# Notebook: an antibody Fv against Ribonuclease P protein component 4

Target, Ribonuclease P protein component 4 from Candidatus Woesearchaeota (possibly one domain of it): MQIKGKRRHKRKPSKAVGNAKTLVSRLFSMADEANDRSLADRYVQIARKTAMKVKLKLDSCFKRRYCHNCHTYLRPSVNCRVRLRKNMVVYYCLDCKHFNRIGYKKKIQP

Starting antibody Fv, heavy-chain and light-chain variable domains: VH: EVQLVESGGGLVKPGGSLKLSCTASGFSFNWYSMSWVRQTPEKRLEWVAFISYNGRNIYYPDTVKGRFTISRDNAENTLYLQMSSLKSEDTAIYYCARNDGSGFDYWGLGTTLTVSS VL: DIQMTQSPSSLSASLGGRVTITCKASQDVDDDLAWYQHKPGKGPRLLIHYASRLQPGIPSRFSGSGSGRDYSFSISNLEPEDVATYYCLQDNIGFSFGAGTKLELK

The predicted pose of the binder on its target:
Amino acid sequence: MQIKGKRRHKRKPSKAVGNAKTLVSRLFSMADEANDRSLADRYVQIARKTAMKVKLKLDSCFKRRYCHNCHTYLRPSVNCRVRLRKNMVVYYCLDCKHFNRIGYKKKIQP
Amino acid sequence: EVQLVESGGGLVKPGGSLKLSCTASGFSFNWYSMSWVRQTPEKRLEWVAFISYNGRNIYYPDTVKGRFTISRDNAENTLYLQMSSLKSEDTAIYYCARNDGSGFDYWGLGTTLTVSS
Amino acid sequence: DIQMTQSPSSLSASLGGRVTITCKASQDVDDDLAWYQHKPGKGPRLLIHYASRLQPGIPSRFSGSGSGRDYSFSISNLEPEDVATYYCLQDNIGFSFGAGTKLELK
Repeated sequence: MQIKGKRRHKRKPSKAVGNAKTLVSRLFSMADEANDRSLADRYVQIARKTAMKVKLKLDSCFKRRYCHNCHTYLRPSVNCRVRLRKNMVVYYCLDCKHFNRIGYKKKIQP
Repeated sequence: EVQLVESGGGLVKPGGSLKLSCTASGFSFNWYSMSWVRQTPEKRLEWVAFISYNGRNIYYPDTVKGRFTISRDNAENTLYLQMSSLKSEDTAIYYCARNDGSGFDYWGLGTTLTVSS
Repeated sequence: DIQMTQSPSSLSASLGGRVTITCKASQDVDDDLAWYQHKPGKGPRLLIHYASRLQPGIPSRFSGSGSGRDYSFSISNLEPEDVATYYCLQDNIGFSFGAGTKLELK
């Protein structure tokens, strides 16, 4: 008896989430290479909307690439400072002057 | 080579108006926030205006708020400072400065505003 | 507003000597502290950022140190081209310059 007695509930397609992950990754790569900052910001906007549409949580590597207050693409040294503090990385957006704090737990070795 | 060239300075009577320009070259202008910084006759440096790359974030110190307007035209690689209700204490050399992670990393040579009766 | 107290207001020193300039902030500026050299007829020149990071092309005889509210800038082996006015800048919250230090040679 292989089949459970009930029709499987149609779940949200993992294909849609997979497609969104691929598109998000490509959009951030295009933002990295953009000569025009308006395009870089546009790619970030599209990537965020794509992720929200399928409820995809962005990987931390992408969350570090834009300001969470004004949503501009962040390029360290250019429009952003990155500072390491005890338990966090601080991404200071030089455009809107917002501190984007990303906590991390790097264990101190005994 | 990064270059910032200011223009538009001159002699103005108190209460007058003047518009400064700064032409940028040698870098991708729309990647950078920009500022105006002035040096007074007493040799003090004072920040007077900031504008983000897209013009959405603009900041002024209280000393010029309401009298000065910073703007930019990214298609022309040009930064502006519109000054009105000028006072004798606005007399200074005005510098265009690029903002980056280091602070104000490149400056022009300045343009002089004199406010005198 | 963060107030920057820069000392001294002027210095006179000999070629080959060493000078030290200090800036004290009214609150912690988290090392967002820069040092500028300014000569008449030119724009200010960024020497040091993040309290101690030397800008590319700046001679190693320029140095910076400090943390929190207290910062120092030093020039060793003074040369004639070091005659200038020097300023600190904090850009942690807003932009605040020190009043400047005029350096002259004896």

Residues were numbered sequentially along each chain shown, not by an antibody scheme. All structures and binding outcomes here were computed, reasonable guesses from a model rather than measurements.

## The site

The target belongs to the machinery that trims the leader from precursor tRNAs. The modelled site combined a helix carrying Arg37, Ser38 and Asp41, strands rich in basic residues (Arg81, Arg83, Arg85, Lys97), and loops holding Asn35, Asp36, Ser77, Val78, Leu94 and Asp95.

In the starting design, heavy-chain Trp31 lay against Arg37 and Val78, while heavy-chain Tyr53 reached Arg37, Asp41, Thr72 and Asp95. Light-chain Asp30, Asp32 and Asp91 formed salt bridges with the target's arginines, and light-chain Phe95 covered Lys97.

## Heavy-chain Asn30→Asp

Heavy-chain Asn30, in CDR-H1, hydrogen-bonded to target Asp36. The replacement added a negative charge at nearly the same size.

Predicted binding was essentially unchanged, so Asn30 stayed. The new Asp30 hydrogen-bonded to the backbone of target Arg37 but sat close to Asp36, a like charge. That gain and that cost may have offset each other.

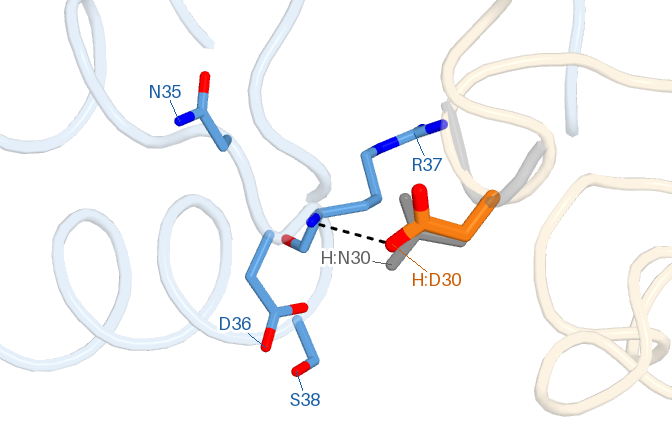
Close-up of heavy-chain Asn30→Asp, with the old side chain in gray, the new one in orange and target residues Asn35, Asp36, Arg37 and Ser38 in blue. Dashes in these pictures mark polar contacts in a single prediction; some don't hold up in repeat predictions, and the text doesn't count them.

## Heavy-chain Ser52→Ala

Heavy-chain Ser52, in CDR-H2, rested against target Asp95. The replacement removed its hydroxyl.

The mutant matched the working design by the score, and Ser52 was kept. Ala52 still touched Asp95. Since the serine had made no hydrogen bond there, little was probably lost with the hydroxyl.

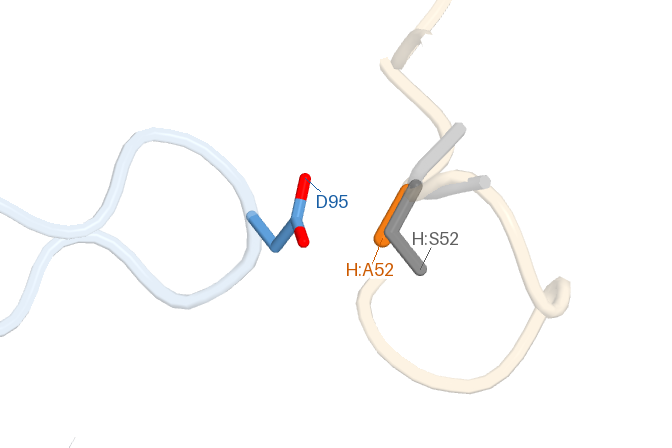
Close-up of heavy-chain Ser52→Ala beside target Asp95.

## Heavy-chain Gly101→Pro

Heavy-chain Gly101, in CDR-H3, had no side chain to offer. Its backbone hydrogen-bonded with the backbone of target Ser77 and also to Arg81.

This mutant outperformed the starting design by a wide margin in silico, and Pro101 was carried forward. Pro101 contacted Ser77, Val78, Cys80 and Leu94, and its backbone kept the hydrogen bond to Arg81, though the one with Ser77 was gone. The added nonpolar surface, set against Val78 and Leu94, is a likely reason for the gain.

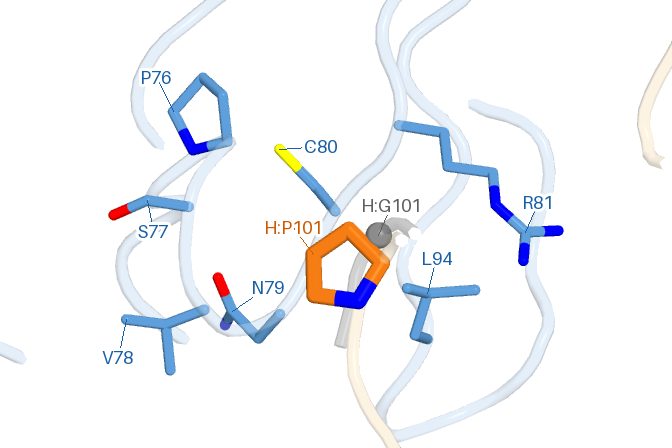
Close-up of heavy-chain Gly101→Pro with target Pro76, Ser77, Val78, Asn79, Cys80, Arg81 and Leu94.

## Heavy-chain Phe50→Leu with light-chain Asp30→Tyr and Tyr50→Asn

Three replacements were made together on the Pro101 design. Heavy-chain Phe50 lay against target Asp95 and Lys97, light-chain Asp30 formed a salt bridge with Arg85, and light-chain Tyr50 covered Arg83.

By the score the triple mutant was level with the working design, and none of its replacements was kept. Leu50 made only slight contact with Leu94. Tyr30 lost the salt bridge but hydrogen-bonded to Arg85 through its backbone, and Asn50 both touched and hydrogen-bonded to Arg83. Gains and losses may have balanced, but the separate effects cannot be told apart.

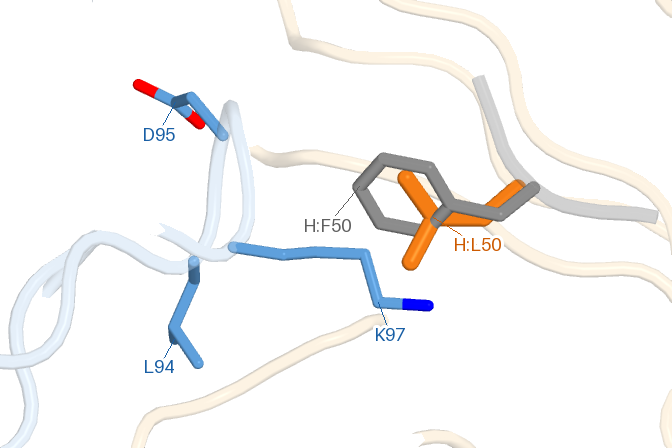
Close-up of heavy-chain Phe50→Leu with target Leu94, Asp95 and Lys97.

## Heavy-chain Ser33→Glu

Heavy-chain Ser33, in CDR-H1, hydrogen-bonded to target Asp95. The replacement put a longer, negatively charged side chain in its place.

The mutant was far inferior by the score, so Ser33 remained. The model could not place Glu33 with confidence. Repulsion between its charge and that of Asp95 is a plausible cause.

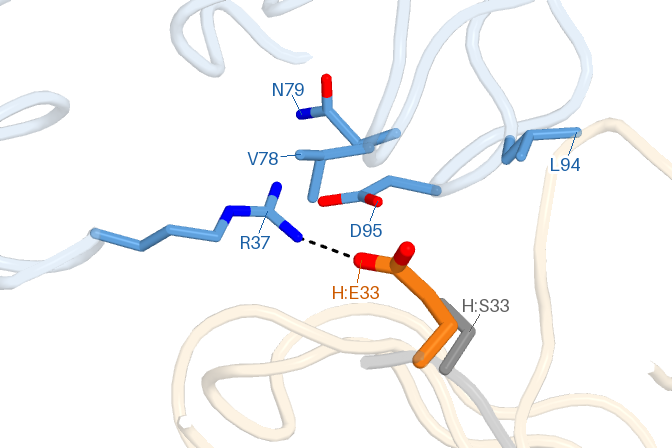
Close-up of heavy-chain Ser33→Glu with target Arg37, Val78, Asn79, Leu94 and Asp95.

## Heavy-chain Phe50→Ile and Pro101→Arg with light-chain Asp91→Asn

Heavy-chain Phe50 touched target Asp95 and Lys97. Heavy-chain Pro101 filled the area around Ser77, Val78, Cys80 and Leu94. Light-chain Asp91, in CDR-L3, held Arg81 through both a salt bridge and a backbone hydrogen bond.

Predicted binding was greatly reduced, and all three replacements were dropped. Ile50 had no lasting contact with the target. Arg101 kept Ser77 but lost Val78, Cys80 and Leu94, while Asn91 kept only the backbone hydrogen bond to Arg81. Each change removed something, and this mutant alone could not show which loss mattered most.

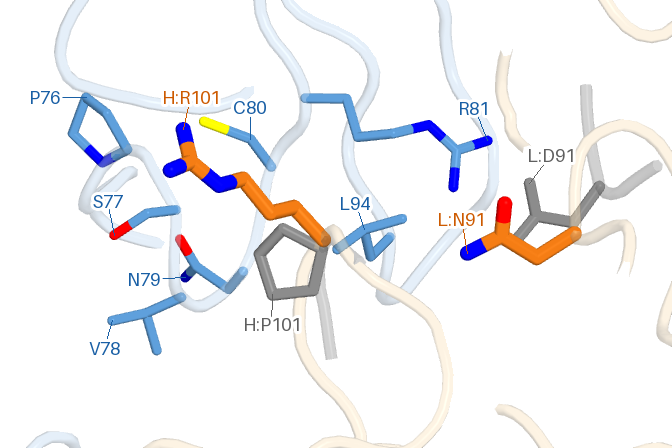
Close-up of heavy-chain Pro101→Arg and light-chain Asp91→Asn with target Pro76, Ser77, Val78, Asn79, Cys80, Arg81 and Leu94.

## Heavy-chain Tyr53→Arg

Heavy-chain Tyr53, in CDR-H2, lay against target Arg37 and Asp95 and hydrogen-bonded to Asp41 and Thr72. The replacement exchanged its ring for a long, positively charged chain.

The mutant underperformed badly in silico, and Tyr53 stayed. Arg53 had no reliable modelled position. Loss of the aromatic ring, with its hydroxyl, probably contributed.

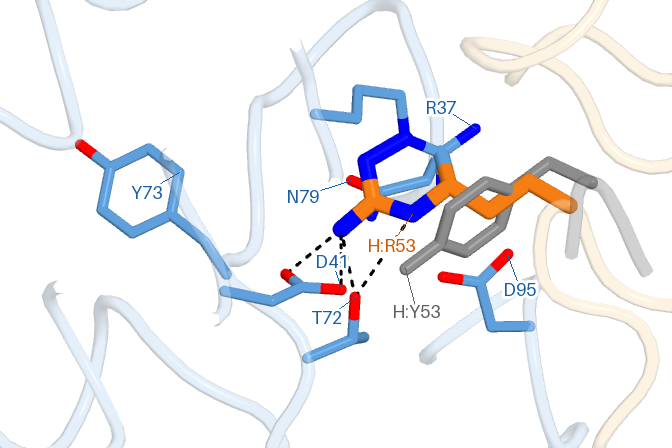
Close-up of heavy-chain Tyr53→Arg with target Arg37, Asp41, Thr72, Tyr73, Asn79 and Asp95.

## Heavy-chain Asp100→Thr with light-chain Asp32→Glu and Tyr50→Met

Heavy-chain Asp100, in CDR-H3, made only slight contact with target Ser77, Val78, Arg81 and Leu94. Light-chain Asp32 formed salt bridges with Arg81 and Arg83, and light-chain Tyr50 covered Arg83.

By the score, this mutant fell far below the working design, which was left as it was. Yet Glu32 kept both salt bridges and Met50 still touched Arg83. Thr100 lost its slight contact with Arg81, and the backbone hydrogen bond from heavy-chain Pro101 to Arg81 also disappeared. These modest shifts do not clearly explain so large a drop.

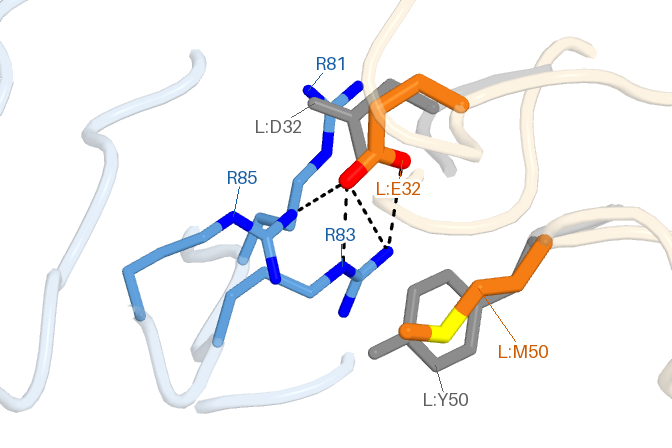
Close-up of light-chain Asp32→Glu and Tyr50→Met with target Arg81, Arg83 and Arg85.

## Light-chain Asp91→Asn

Here the light-chain Asp91 replacement was made alone. Asp91 still held target Arg81 by a salt bridge and a backbone hydrogen bond, and asparagine is close to it in size but uncharged.

Predicted binding was again greatly reduced, and Asp91 was retained. Asn91 kept the backbone hydrogen bond but not the salt bridge, so the missing negative charge is the likely reason. This replacement was enough by itself for a large loss, which leaves the shares of Ile50 and Arg101 in the earlier triple mutant unknown.

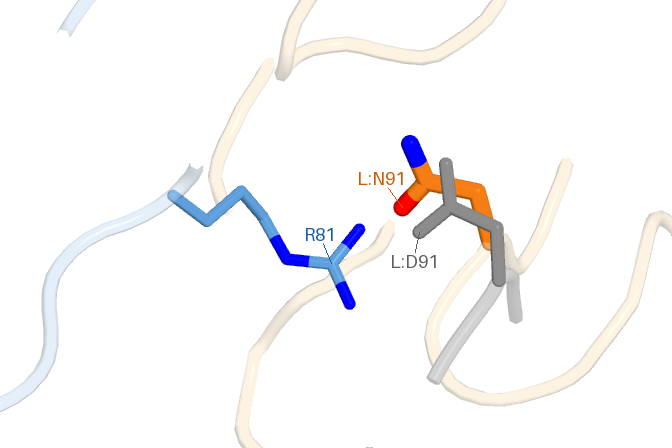
Close-up of light-chain Asp91→Asn with target Arg81.

## Heavy-chain Tyr53→Glu

Heavy-chain Tyr53 was as before, touching target Arg37 and Asp95 and hydrogen-bonded to Asp41 and Thr72. This replacement brought a negative charge.

The mutant was much inferior by the score and was not kept. Glu53 had no dependable placement. As with Arg53, the ring and its hydroxyl were gone, which may be the shared cause.

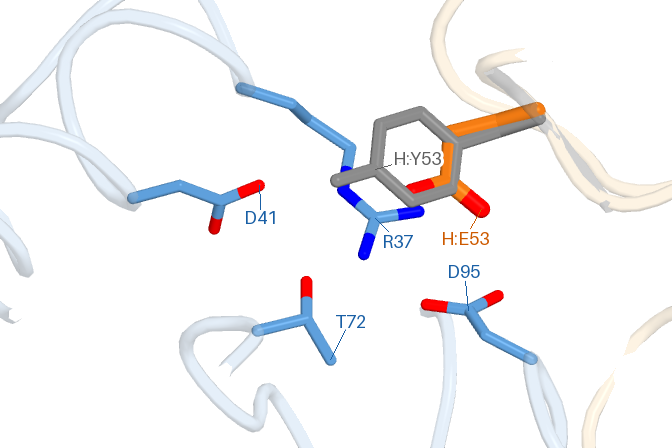
Close-up of heavy-chain Tyr53→Glu, laid onto the earlier design's pose, with target Arg37, Asp41, Thr72 and Asp95.

## Heavy-chain Tyr53→Met

The same tyrosine, with the same contacts, was exchanged for a flexible, uncharged and largely nonpolar side chain.

In silico, the Met53 mutant trailed the working design by a wide margin, and Tyr53 stayed. Met53 could not be positioned confidently either. Because a neutral side chain also failed, unfavorable charge alone does not account for the losses here; the missing aromatic ring and hydroxyl fit all three.

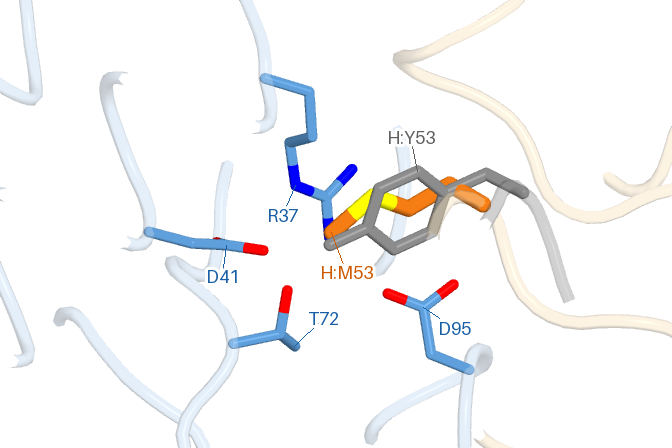
Close-up of heavy-chain Tyr53→Met with target Arg37, Asp41, Thr72 and Asp95.

## Light-chain Tyr50→Trp

Light-chain Tyr50, in CDR-L2, covered target Arg83. The replacement kept an aromatic side chain but made it larger.

Predicted binding held steady, and Tyr50 was retained. Trp50 also covered Arg83, so one aromatic ring probably served about as well as the other.

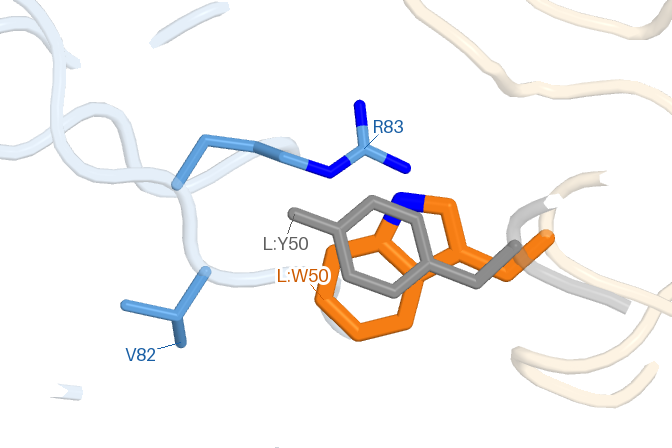
Close-up of light-chain Tyr50→Trp with target Val82 and Arg83.

## Heavy-chain Asp100→His

Heavy-chain Asp100 made slight contact with target Ser77, Val78, Arg81 and Leu94. Histidine replaced its acidic group with a ring.

The score placed this mutant far below the working design, and Asp100 stayed. His100 grazed only Ser77 and Leu94. Such small contact changes explain little, though losing a negative charge near Arg81 may have hurt.

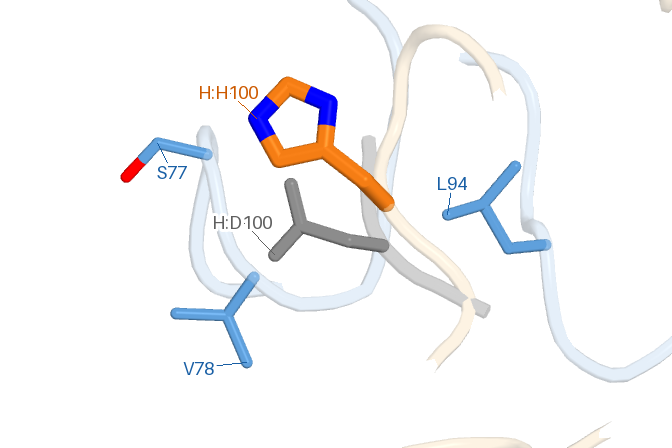
Close-up of heavy-chain Asp100→His with target Ser77, Val78 and Leu94.

## Heavy-chain Gly103→Thr

Heavy-chain Gly103, in CDR-H3, made only minor contact with target Arg81. The replacement added a small, branched polar side chain.

The mutant performed on a par with the working design in silico, and Gly103 was kept. Thr103 made no lasting contact. Nearby, heavy-chain Ser102 gained a hydrogen bond to Arg81 while Pro101 lost its own, an exchange that may have left the balance even.

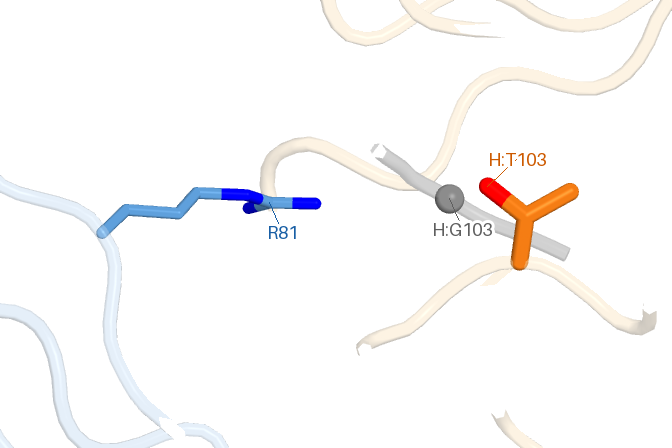
Close-up of heavy-chain Gly103→Thr with target Arg81.

## Heavy-chain Ser52→Asn with light-chain Asp32→Asn and Phe95→Trp

Heavy-chain Ser52 touched target Asp95, light-chain Asp32 formed salt bridges with Arg81 and Arg83, and light-chain Phe95 covered Lys97.

Predicted binding was plainly improved, and all three replacements joined Pro101 in the working design. Asn52 added a hydrogen bond to Asp95. Asn32 gave up the salt bridges but hydrogen-bonded to Arg81, and Trp95 still covered Lys97. The new polar contact at Asp95 may have helped, but the three contributions were never separated.

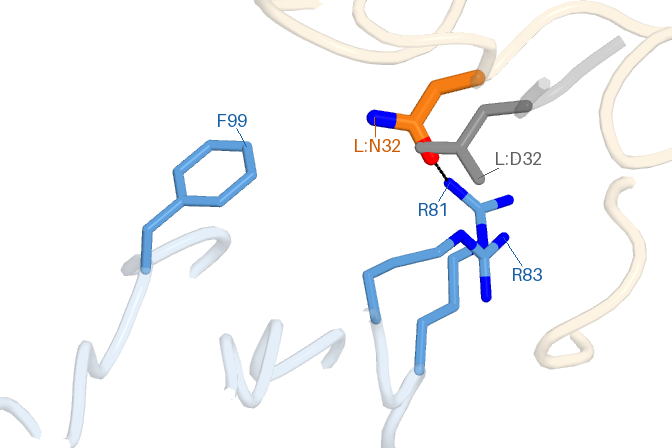
Close-up of light-chain Asp32→Asn with target Arg81, Arg83 and Phe99.

## Heavy-chain Phe50→Ser, Tyr53→Glu and Asp100→Trp

In the updated working design, heavy-chain Phe50 touched target Asp95. Heavy-chain Tyr53 lay against Arg37 and Ser38 and hydrogen-bonded to Asp41, while heavy-chain Asp100 brushed Ser77, Arg81 and Leu94.

The mutant was greatly inferior by the score, and none of the replacements was adopted. No new side chain had a trustworthy position. Loss of the Tyr53 ring probably contributed, given the earlier result for Glu53 alone, but the other two shares remain unknown.

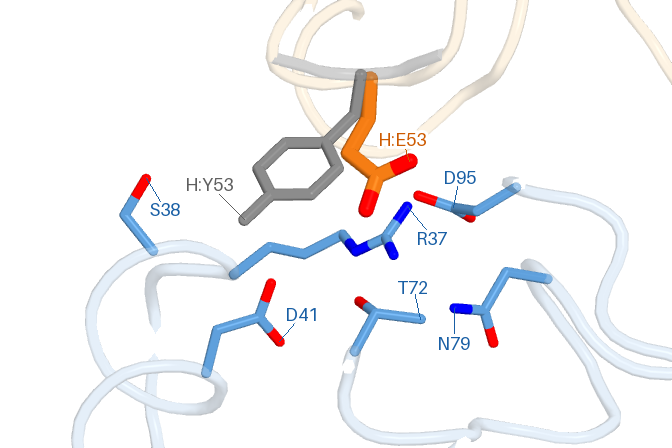
Close-up of heavy-chain Tyr53→Glu, laid onto the earlier design's pose, with target Arg37, Ser38, Asp41, Thr72, Asn79 and Asp95.

## The final design

The best design carried heavy-chain Asn52 and Pro101 with light-chain Asn32 and Trp95, and was far superior to the starting design by the score: VH: EVQLVESGGGLVKPGGSLKLSCTASGFSFNWYSMSWVRQTPEKRLEWVAFINYNGRNIYYPDTVKGRFTISRDNAENTLYLQMSSLKSEDTAIYYCARNDPSGFDYWGLGTTLTVSS VL: DIQMTQSPSSLSASLGGRVTITCKASQDVDDNLAWYQHKPGKGPRLLIHYASRLQPGIPSRFSGSGSGRDYSFSISNLEPEDVATYYCLQDNIGWSFGAGTKLELK

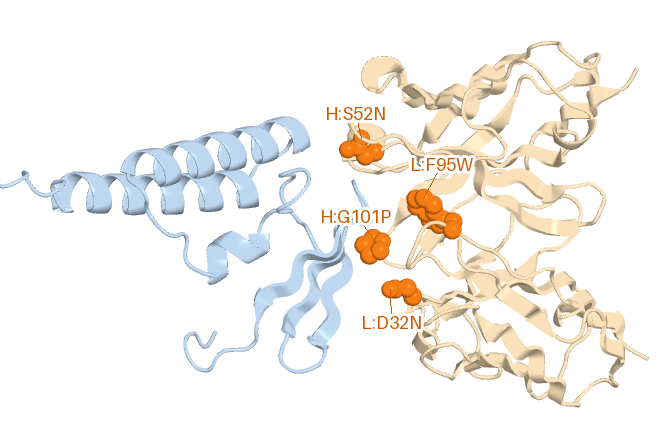
The whole final complex, with the target in pale blue, the binder in pale orange and the side chains that differ from the start shown as orange spheres.

## What this target wanted from a binder

The predictions favored a compact, nonpolar side chain at heavy-chain 101, where proline met Ser77, Val78, Cys80 and Leu94. Arginine there appeared only in a losing combination, so its own effect stayed open.

Heavy-chain 53 called for tyrosine: arginine, glutamate and methionine each brought a large predicted loss. Heavy-chain 33 favored small, uncharged serine over glutamate beside Asp95. At heavy-chain 52, alanine was tolerated, and asparagine came with a gain shared among three replacements.

Facing the basic strands, light-chain 91 needed its negative charge for Arg81. That rule did not extend to every acidic position, since asparagine at light-chain 32 was part of an improved design. Aromatic residues suited light-chain 50, over Arg83, and light-chain 95, over Lys97, although tryptophan's own benefit at 95 was not isolated.

Heavy-chain Asp100 was best left alone, as histidine by itself was costly for reasons its slight contacts did not settle. Overall, the predictions advised against removing the Tyr53 ring, neutralizing light-chain Asp91, or placing a negative charge at heavy-chain 33.